# Side-chain changes in a minibinder against a DUF7716 domain-containing protein

The target is a DUF7716 domain-containing protein.

Target sequence: MNFITIRDMLSNIENMPYSFFYLPAEHSSWTLDTQGVFSLEDEDILDDCDSNLPKQAIQEGWIPTLEKAEIEDIISVANNELDNPTLEDLFSSFVFYFENDAFLQYAN

Starting binder sequence: NKKKQIKKEIFSSYLNKRKPIRRGVKAEGKAKVRARLAKLKAEKGPPTFEQKRAVAYKVLEEMTPVLDELLGKLEKEYEAAIAAVDAAQ

Computed backbone of the complex, before any changes:
């Protein structure tokens, strides 16, 4: 399991596992440079696997945020609504979806 | 552009409808894994990590066509809605 930034996660989502992206619990402090990790296996099926996360993530109380499929959908909506969305657009949508369980609406 | 906005709304609605379908299929798969692991435990004792993983992957393989069928029906509805907007020009 490799730690990756939110920036790298959003830029390379197609290569990420079909699992949840874990981040430090204080979401008000997240930036594009905040590091996270995808769990090894989909915890909806293998939720009792004690090697599913790195020791650091467990010890620091990292939380599950969104799964790969949800992040892909966020990127799809952004691409549908904007011409060439920026990483900042995608980050804003990721945080919005996490907080609201809904897609960010891009106003004109 | 009214048409562009209508298509954006149809796409967002389509993605919102995918969400409960994916969650429902995952819930069904999880229930199947639990039942099979309970049976395995009763017959052969506590399963190892690899036995749990094998059960989970077999269930995932079985659930994939179920998910594909449900999402395919939704996709046809989406495609029809988009085509109707294009035809209305």
């Amino acid at each position: 399991m490799n730690f990756i930034t939110i920036r790298d996660m959003l830029s390379n989502i197609e290569n990420m596992p079909y699992s949840f992206f874990y981040l430090p619990a204080e979401h008000s402090s997240w930036t594009l440079d905040t590091q996270g990790v995808f769990s090894l296996e989909d915890e909806d099926i293998l939720d009792d696997c004690d090697s599913n996360l790195p020791k650091q993530a467990i010890q620091e109380g990292w939380i599950p945020t969104l799964e790969k499929a949800e992040i892909e959908d966020i990127i799809s909506v952004a691409n549908n609504e904007l011409d060439n969305p920026t990483l900042e657009d995608l980050f804003s949508s990721f945080v919005f979806y996490f907080e609201n369980d809904a897609f960010l609406q891009y106003a004109n | 552009n009214k048409k562009k906005q209508i298509k954006k709304e149809i796409f967002s609605s389509y993605l919102n409808k995918r969400k409960p379908i994916r969650r429902g299929v995952k819930a069904e798969g999880k229930a199947k894994v639990r039942a099979r692991l309970a049976k395995l435990k009763a017959e052969k004792g506590p399963p190892t990590f690899e036995q749990k993983r094998a059960v989970a992957y077999k269930v995932l393989e079985e659930m994939t066509p179920v998910l594909d069928e449900l999402l395919g029906k939704l996709e046809k509805e989406y495609e029809a809605a988009i085509a109707a907007v294009d035809a209305a020009q």

Nothing here is measured in an assay: every structure and every effect on binding is a model's prediction.

## 1. R22E+R53K

In the starting binder, Arg22 rests against target Ala69, and Arg53 forms a salt bridge with target Glu41. In silico, R22E+R53K should lower affinity. The mutant cannot be placed reliably on the target. A negative charge at position 22 probably suits this acidic surface poorly, though Lys53 may share the blame.

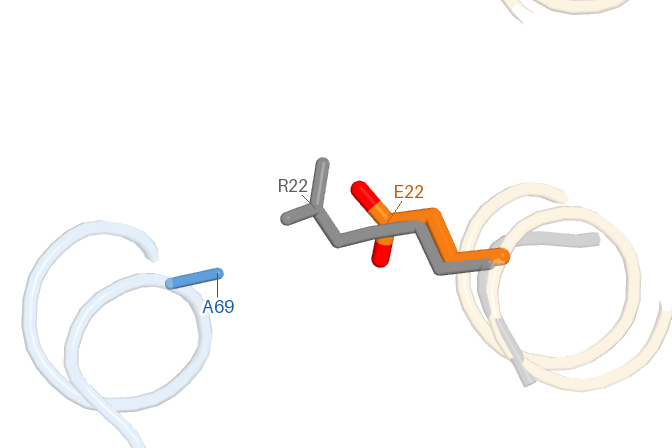
R22E near target Ala69, overlaid on the parent's pose, with the old side chain gray, the new one orange and the target blue. Dashes in these pictures mark polar contacts in a single prediction; only those that persist from model to model count as bonds in the text.

## 2. N16H+K19Y

Binder Asn16 touches target Phe103, while Lys19 hydrogen-bonds to target Tyr97 and engages both the backbone and the charge of Asp101. The predicted verdict on N16H+K19Y is destabilizing for binding. No dependable binding geometry emerges. Tyrosine cannot supply lysine's salt bridge, which is one plausible cost.

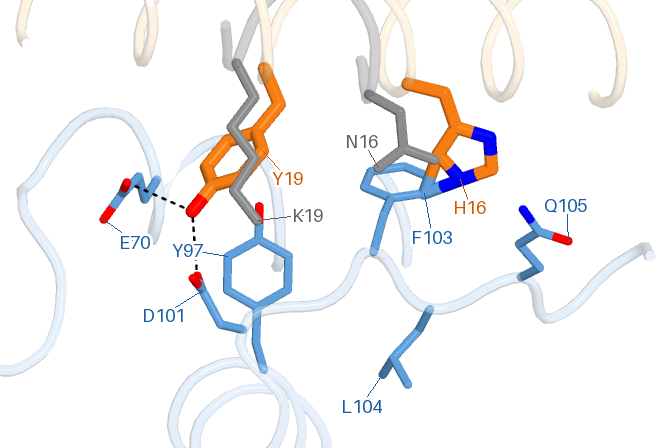
K19Y and N16H with target Glu70, Tyr97, Asp101 and Phe103.

## 3. R18K+K19F

Binder Arg18 pairs with target Asp73, and Lys19 holds target Tyr97 and Asp101. When binding is evaluated, R18K+K19F is predicted to hurt it. The complex is too uncertain to read contacts from. Position 18 keeps its charge, so suspicion falls more on Phe19, which has no amino group to offer the target.

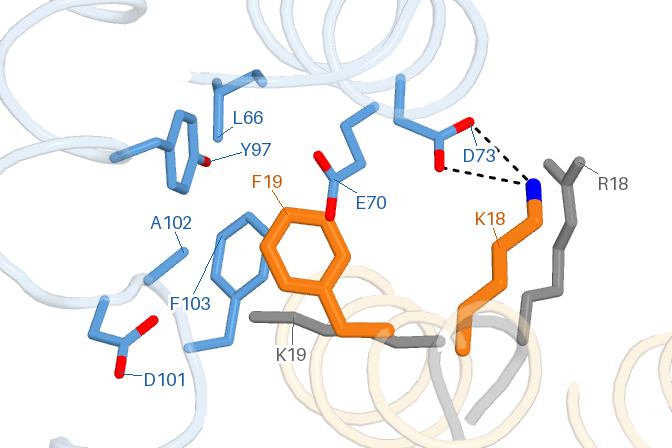
K19F and R18K with target Asp73, Tyr97, Asp101 and Phe103.

## 4. G29A+L67S

Neither Gly29, in the binder's first helix, nor Leu67, in its second, makes lasting contact with the target. In silico, G29A+L67S should raise affinity greatly. The new residues make no lasting contact either, but binder Lys30 moves from target Asp44 to Ile45, binder Val33 joins it there, and binder Lys8 meets target Asn80.

Alanine favors a helix more than glycine does, so it may steady this stretch, although its effect cannot be separated from that of Ser67. This mutant becomes the parent sequence.

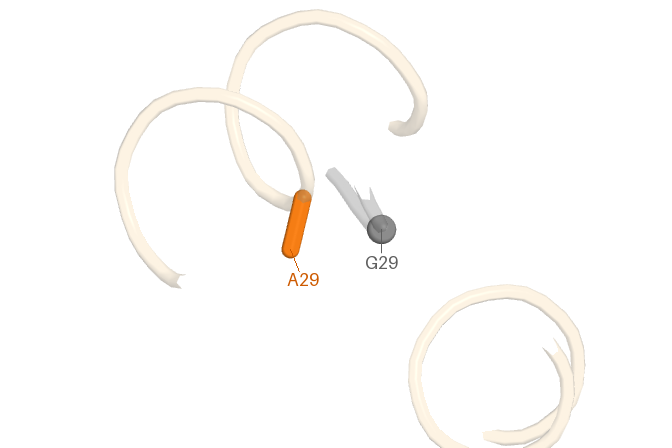
G29A, with no target residue near enough to be drawn.

## 5. F11L+V33M

Binder Phe11 lies against Ser76 and Asn80 on a target helix, and Val33 touches target Ile45. The computed verdict on F11L+V33M is strongly destabilizing for binding. The model finds no convincing placement. Leucine may cover the helix less well than a flat ring does, or methionine may crowd Ile45.

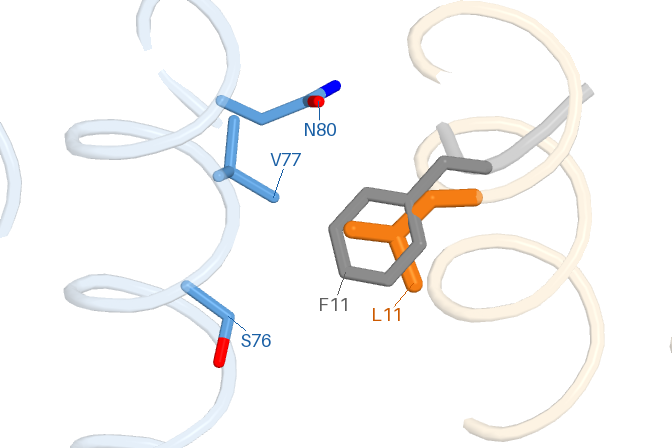
F11L with target Ser76, Val77 and Asn80.

## 6. K8N+V33L

Binder Lys8 contacts target Asn80, and Val33 contacts target Ile45. On evaluation, K8N+V33L is expected to hurt binding badly. Asn8 hydrogen-bonds to the Asn80 backbone and Leu33 still reaches Ile45, but the binder shifts. Its Lys4 gains target Asp83, while its Arg22, Lys26 and Lys52 lose target Ala69, Asp44 and Leu46, respectively. The new bonds apparently fail to repay that disturbance.

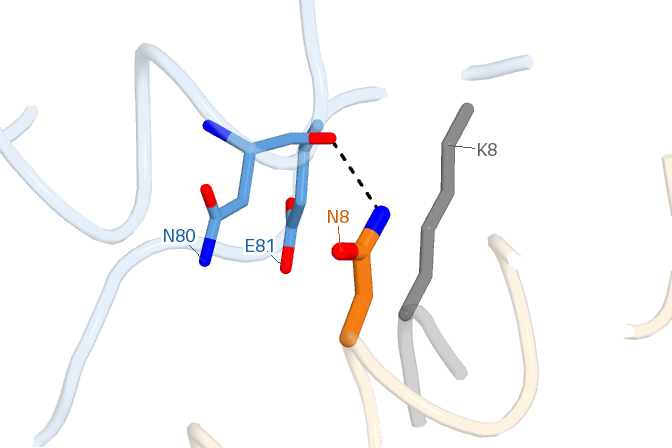
K8N with target Asn80 and Glu81.

## 7. K19R+R34N

Binder Lys19 engages target Tyr97 and Asp101, and Arg34 forms a salt bridge with target Asp47. In silico, K19R+R34N should lower affinity. Arg19 keeps only Tyr97, and Asn34 offers Asp47 a hydrogen bond in place of a charge pair. Weaker attraction to both acidic loops is the likely reason.

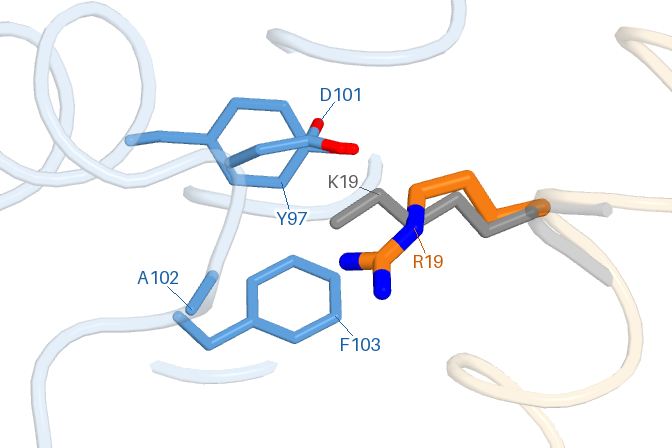
K19R with target Tyr97, Asp101, Ala102 and Phe103.

## 8. R22V+K52A

In the parent sequence, Arg22 touches target Ala69 and pairs with Asp73, while Lys52 leans on target Leu46. R22V+K52A is predicted to be strongly destabilizing for binding. Its position on the target is unresolved. Both changes remove reach and positive charge, which probably matters against so acidic a partner.

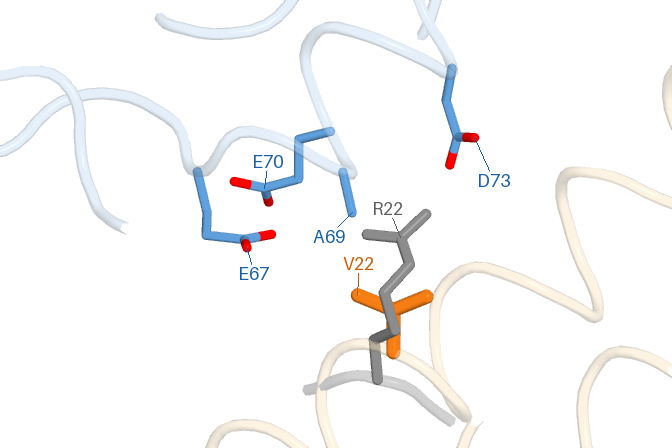
R22V with target Glu67, Ala69, Glu70 and Asp73.

## 9. R22Y+L60I

Binder Arg22 contacts target Ala69 and Asp73, and Leu60 covers target Asp42 and Ile45. Modelled binding suffers with R22Y+L60I. Tyr22 hydrogen-bonds to target Glu67, and Ile60 retains only Ile45. Binder Tyr57 gains a hydrogen bond to Asp42, while binder Ala56 loses Ile45. The missing Asp73 salt bridge is a reasonable explanation, consistent with the glutamate and valine mutants at position 22.

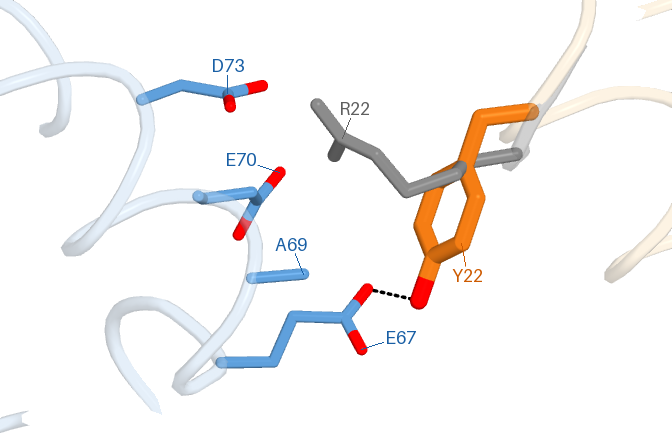
R22Y with target Glu67, Ala69, Glu70 and Asp73.

## 10. K8R+K52A

Binder Lys8 sits against target Asn80, and Lys52 against target Leu46. In silico, K8R+K52A should lower affinity. Arg8 now touches target Glu81, Ala52 touches target Cys49, and the binder settles differently. Its Lys41 and Pro47 reach target Asp48, but its Arg22, Lys26 and Lys30 lose target Ala69, Asp44 and Ile45. Loosening along the first helix may outweigh the gains.

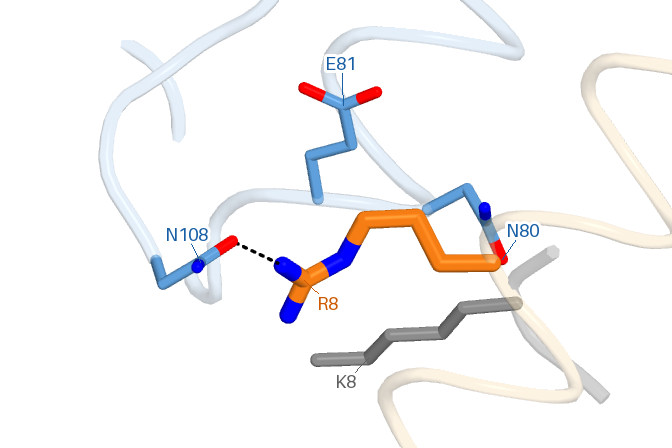
K8R with target Asn80, Glu81 and Asn108.

## 11. K19R+R23A

Binder Lys19 and Arg23 both pair with target Asp101; the former also touches target Tyr97, and the latter pairs with target Glu70. The predicted verdict on K19R+R23A is severely destabilizing for binding. No trustworthy complex results. Alanine cannot form salt bridges, and if Arg19 also lets go, as in mutant 7, Asp101 loses both partners.

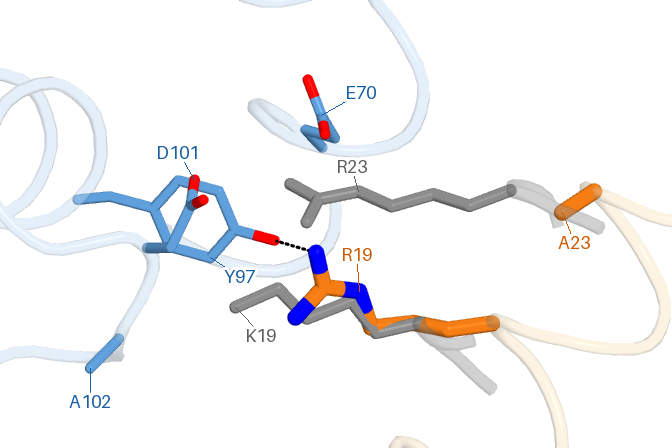
K19R and R23A with target Glu70, Tyr97, Asp101 and Ala102.

## 12. L15M+F49L

Binder Leu15 touches target Phe103, and Phe49 touches target Asn52. When binding is evaluated, L15M+F49L is predicted to help it. Met15 lies across target Asp73 and Val77, and Leu49 meets target Cys49. Binder Lys26 and Lys30 gain salt bridges to target Asp42 and Asp44, and binder Arg53 trades Asp42 for Glu41. Binder Lys52 and Ala56 lose some packing.

Flexible methionine may fit the target helix better, or the smaller Leu49 may let the charge pairs rearrange. Both changes enter the parent sequence.

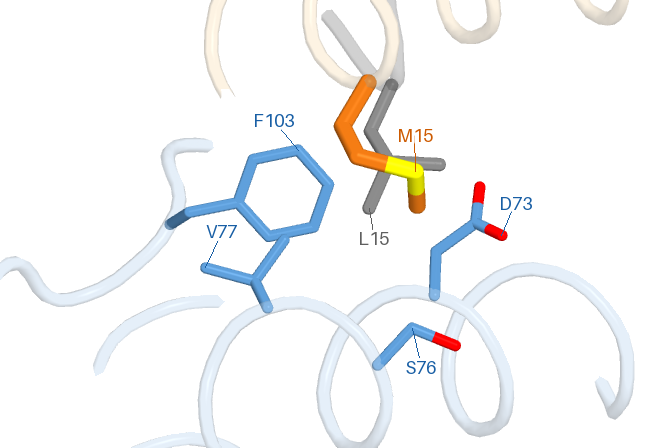
L15M with target Asp73, Ser76, Val77 and Phe103.

## 13. S12M+Y57R

Binder Ser12 only grazes target Asn80 and Gln105, while Tyr57 hydrogen-bonds to target Glu41. In silico, S12M+Y57R should raise affinity. Met12 reaches target Val77 and Phe103, and Arg57 forms a salt bridge with target Asp42. Binder Arg18, Lys52 and Arg53 gain packing, while Lys8 and Lys26 give up some contacts.

Either change could be responsible, since one puts a nonpolar side chain on a hydrophobic patch and the other a positive charge beside an acidic helix. This mutant is the new parent sequence.

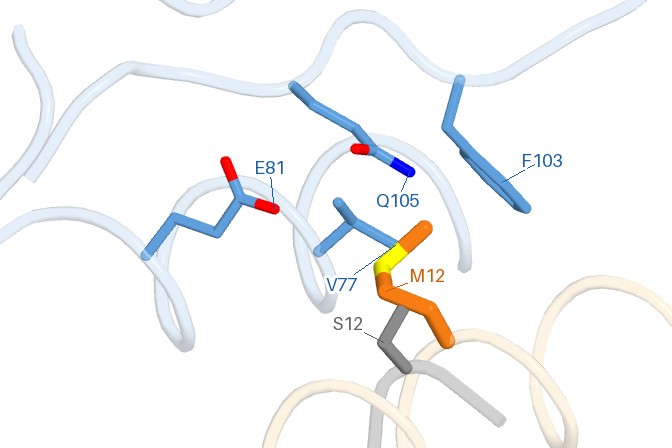
S12M with target Val77, Glu81, Phe103 and Gln105.

## 14. R23V+K30L

Binder Arg23 bridges target Glu70 and Asp101, and Lys30 lies against target Ile45. The computed verdict on R23V+K30L is strongly destabilizing for binding. The model cannot settle on a bound arrangement. Like alanine, valine at position 23 leaves those carboxylates without their arginine, a likely cost that losing the Lys30 charge may compound.

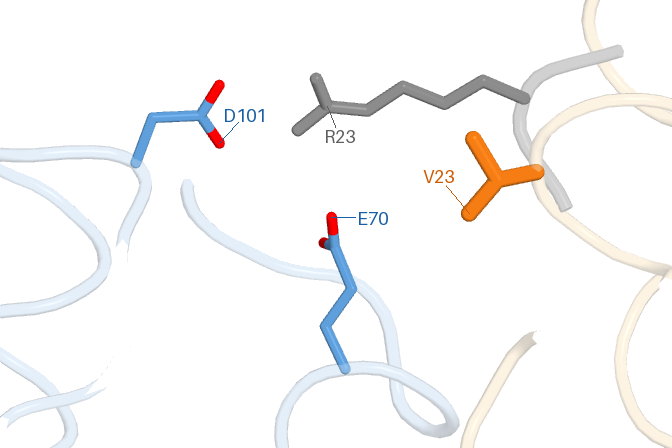
R23V overlaid on the parent's pose, with target Glu70 and Asp101.

## 15. K8Q+A56K

Binder Lys8 now just brushes target Asn80, and Ala56 nestles against target Asp42, Ile45 and Leu46. On evaluation, K8Q+A56K is expected to hurt binding. Gln8 hydrogen-bonds to target Asn80 and Glu81, and Lys56 pairs with target Glu41 while keeping Ile45 and Leu46. However, binder Arg53 loses Asp42 and its packing against target Glu43. The long lysine may displace this neighbor, one helical turn away.

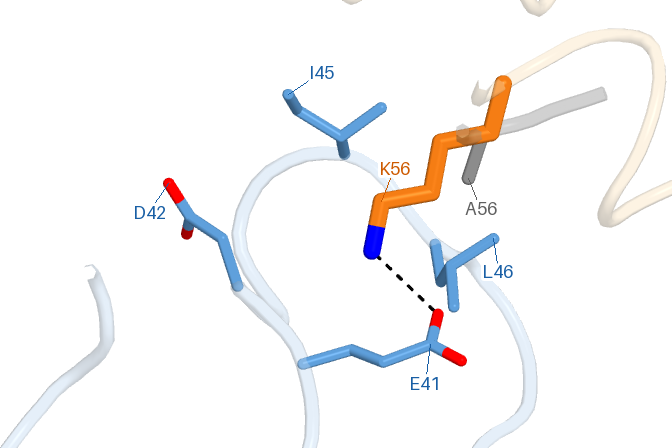
A56K with target Glu41, Asp42, Ile45 and Leu46.

## 16. F11Y+K52L

Binder Phe11 covers target Ser76, Val77 and Asn80, and Lys52 touches target Leu46. In silico, F11Y+K52L should lower affinity. Both new residues keep the same partners, so their contacts do not explain the result. The cost may be indirect: binder Arg53 loses its salt bridge to target Asp42 and its packing on Glu43, although it gains target Asn52 and binder Lys26 gains target Asp44.

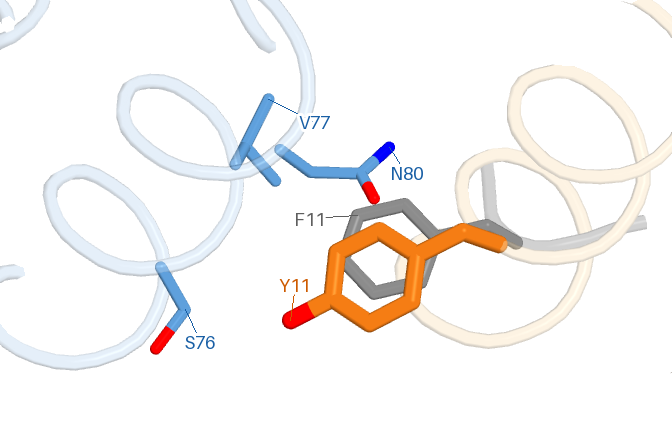
F11Y with target Ser76, Val77 and Asn80.

## 17. M15L+P20T

Binder Met15 spans target Asp73, Val77 and Phe103, whereas Pro20 has no persistent partner. M15L+P20T is predicted to be roughly neutral for binding, and the parent sequence stays. Leu15 keeps only Phe103, and Thr20 finds no regular contact. Binder Lys8 and Ala29 pick up target Glu81 and Ile45, while binder Arg18 loses packing on Asp73. Either methionine matters little here, or replacing a helix-straining proline offsets its loss.

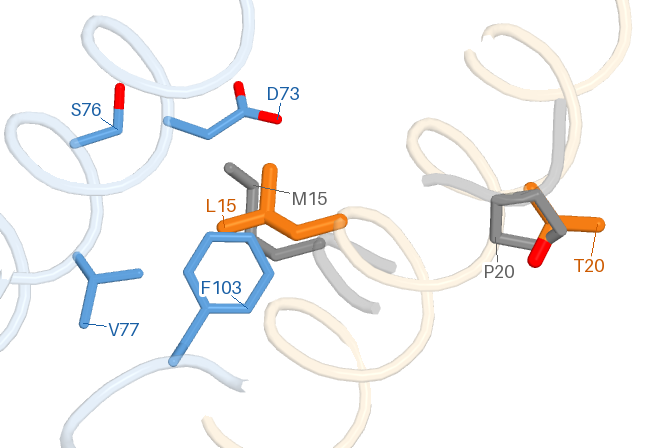
M15L and P20T with target Asp73, Ser76, Val77 and Phe103.

## 18. V33L+L49K

Binder Val33 touches target Ile45, and Leu49 skims target Glu43, Cys49 and Ser51. Modelled binding suffers with V33L+L49K. Leu33 reaches both Ile45 and Leu46 of the target, while Lys49 hardly meets Ser51. Binder Lys52 loses Leu46, and binder Leu60 loses target Glu41. Extra bulk at position 33 may disturb nearby packing, which would also fit mutants 5 and 6.

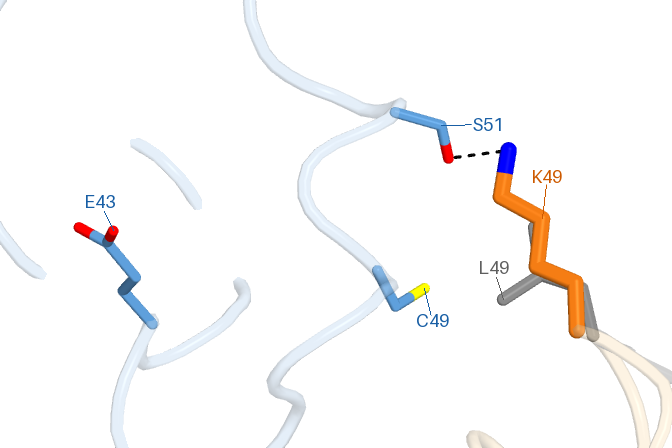
L49K with target Glu43, Cys49 and Ser51.

## 19. K19R+R23Y

Binder Lys19 holds target Tyr97 and Asp101, and Arg23 pairs with target Glu70 and Asp101. In silico, K19R+R23Y should lower affinity sharply. This time Arg19 keeps both partners and adds target Phe103, but Tyr23 merely rests on Glu70. Binder Arg22 and Lys26 gain polar contacts, while Arg53, Ala56 and Leu60 lose contacts at target Glu41 and Asp42. With Arg19 well engaged, the missing Arg23 salt bridges are the likelier cause.

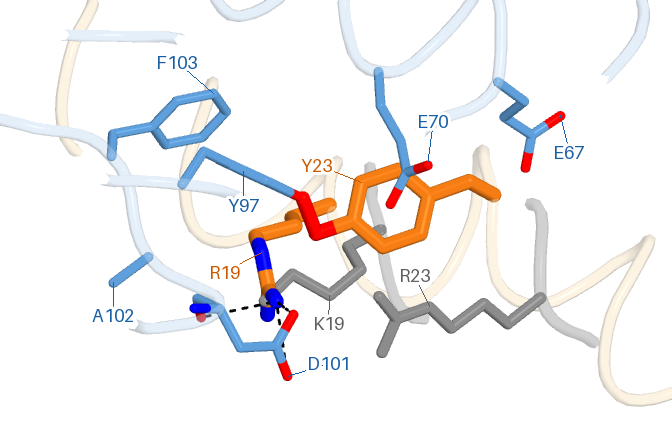
K19R and R23Y with target Glu70, Tyr97, Asp101 and Phe103.

## What this target wants from a binder

The best design is mutant 13, which carries S12M+L15M+G29A+F49L+Y57R+L67S and is predicted to bind far better than the start, with a confidently modelled interface.

Final binder sequence: NKKKQIKKEIFMSYMNKRKPIRRGVKAEAKAKVRARLAKLKAEKGPPTLEQKRAVARKVLEEMTPVSDELLGKLEKEYEAAIAAVDAAQ

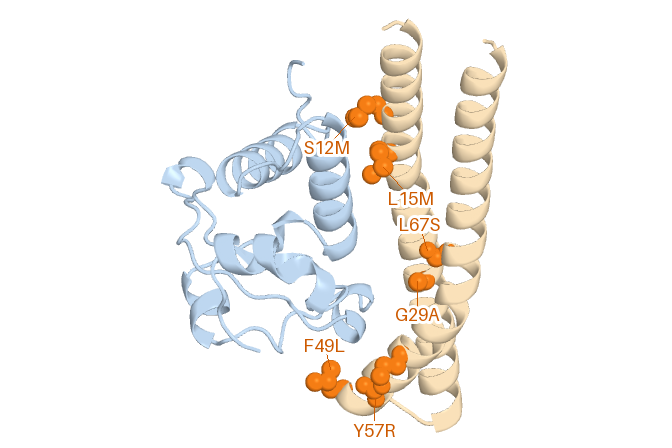
The whole final complex, with the target pale blue, the binder pale orange and side chains that differ from the start as orange spheres.

The predictions favor long, positive side chains facing the target's acids. On the binder's first helix, Arg18 and Arg22 pair with target Asp73, Lys19 with Asp101, Arg23 with Glu70 and Asp101, Lys26 with Glu67, and Arg34 with Asp47. On the second, Arg53 and Arg57 converge on target Asp42.

They also favor nonpolar packing on either side of the central charges. Binder Phe11, Met12 and Met15 cover the patch around target Val77 and Phe103, though leucine may serve at position 15. Binder Val33, Ala56 and Leu60 surround target Ile45. Away from direct contact, Ala29 and Ser67 together bring the largest predicted gain.

Because the changes come in pairs, each single-position preference is an inference. With that caution, the predictions argue against removing the charge at binder positions 22 and 23, replacing Lys19 even with arginine, and enlarging Val33 or Ala56. Mutants that replace binder Lys8, Phe11 or Lys52 also rank lower, even when they gain contacts.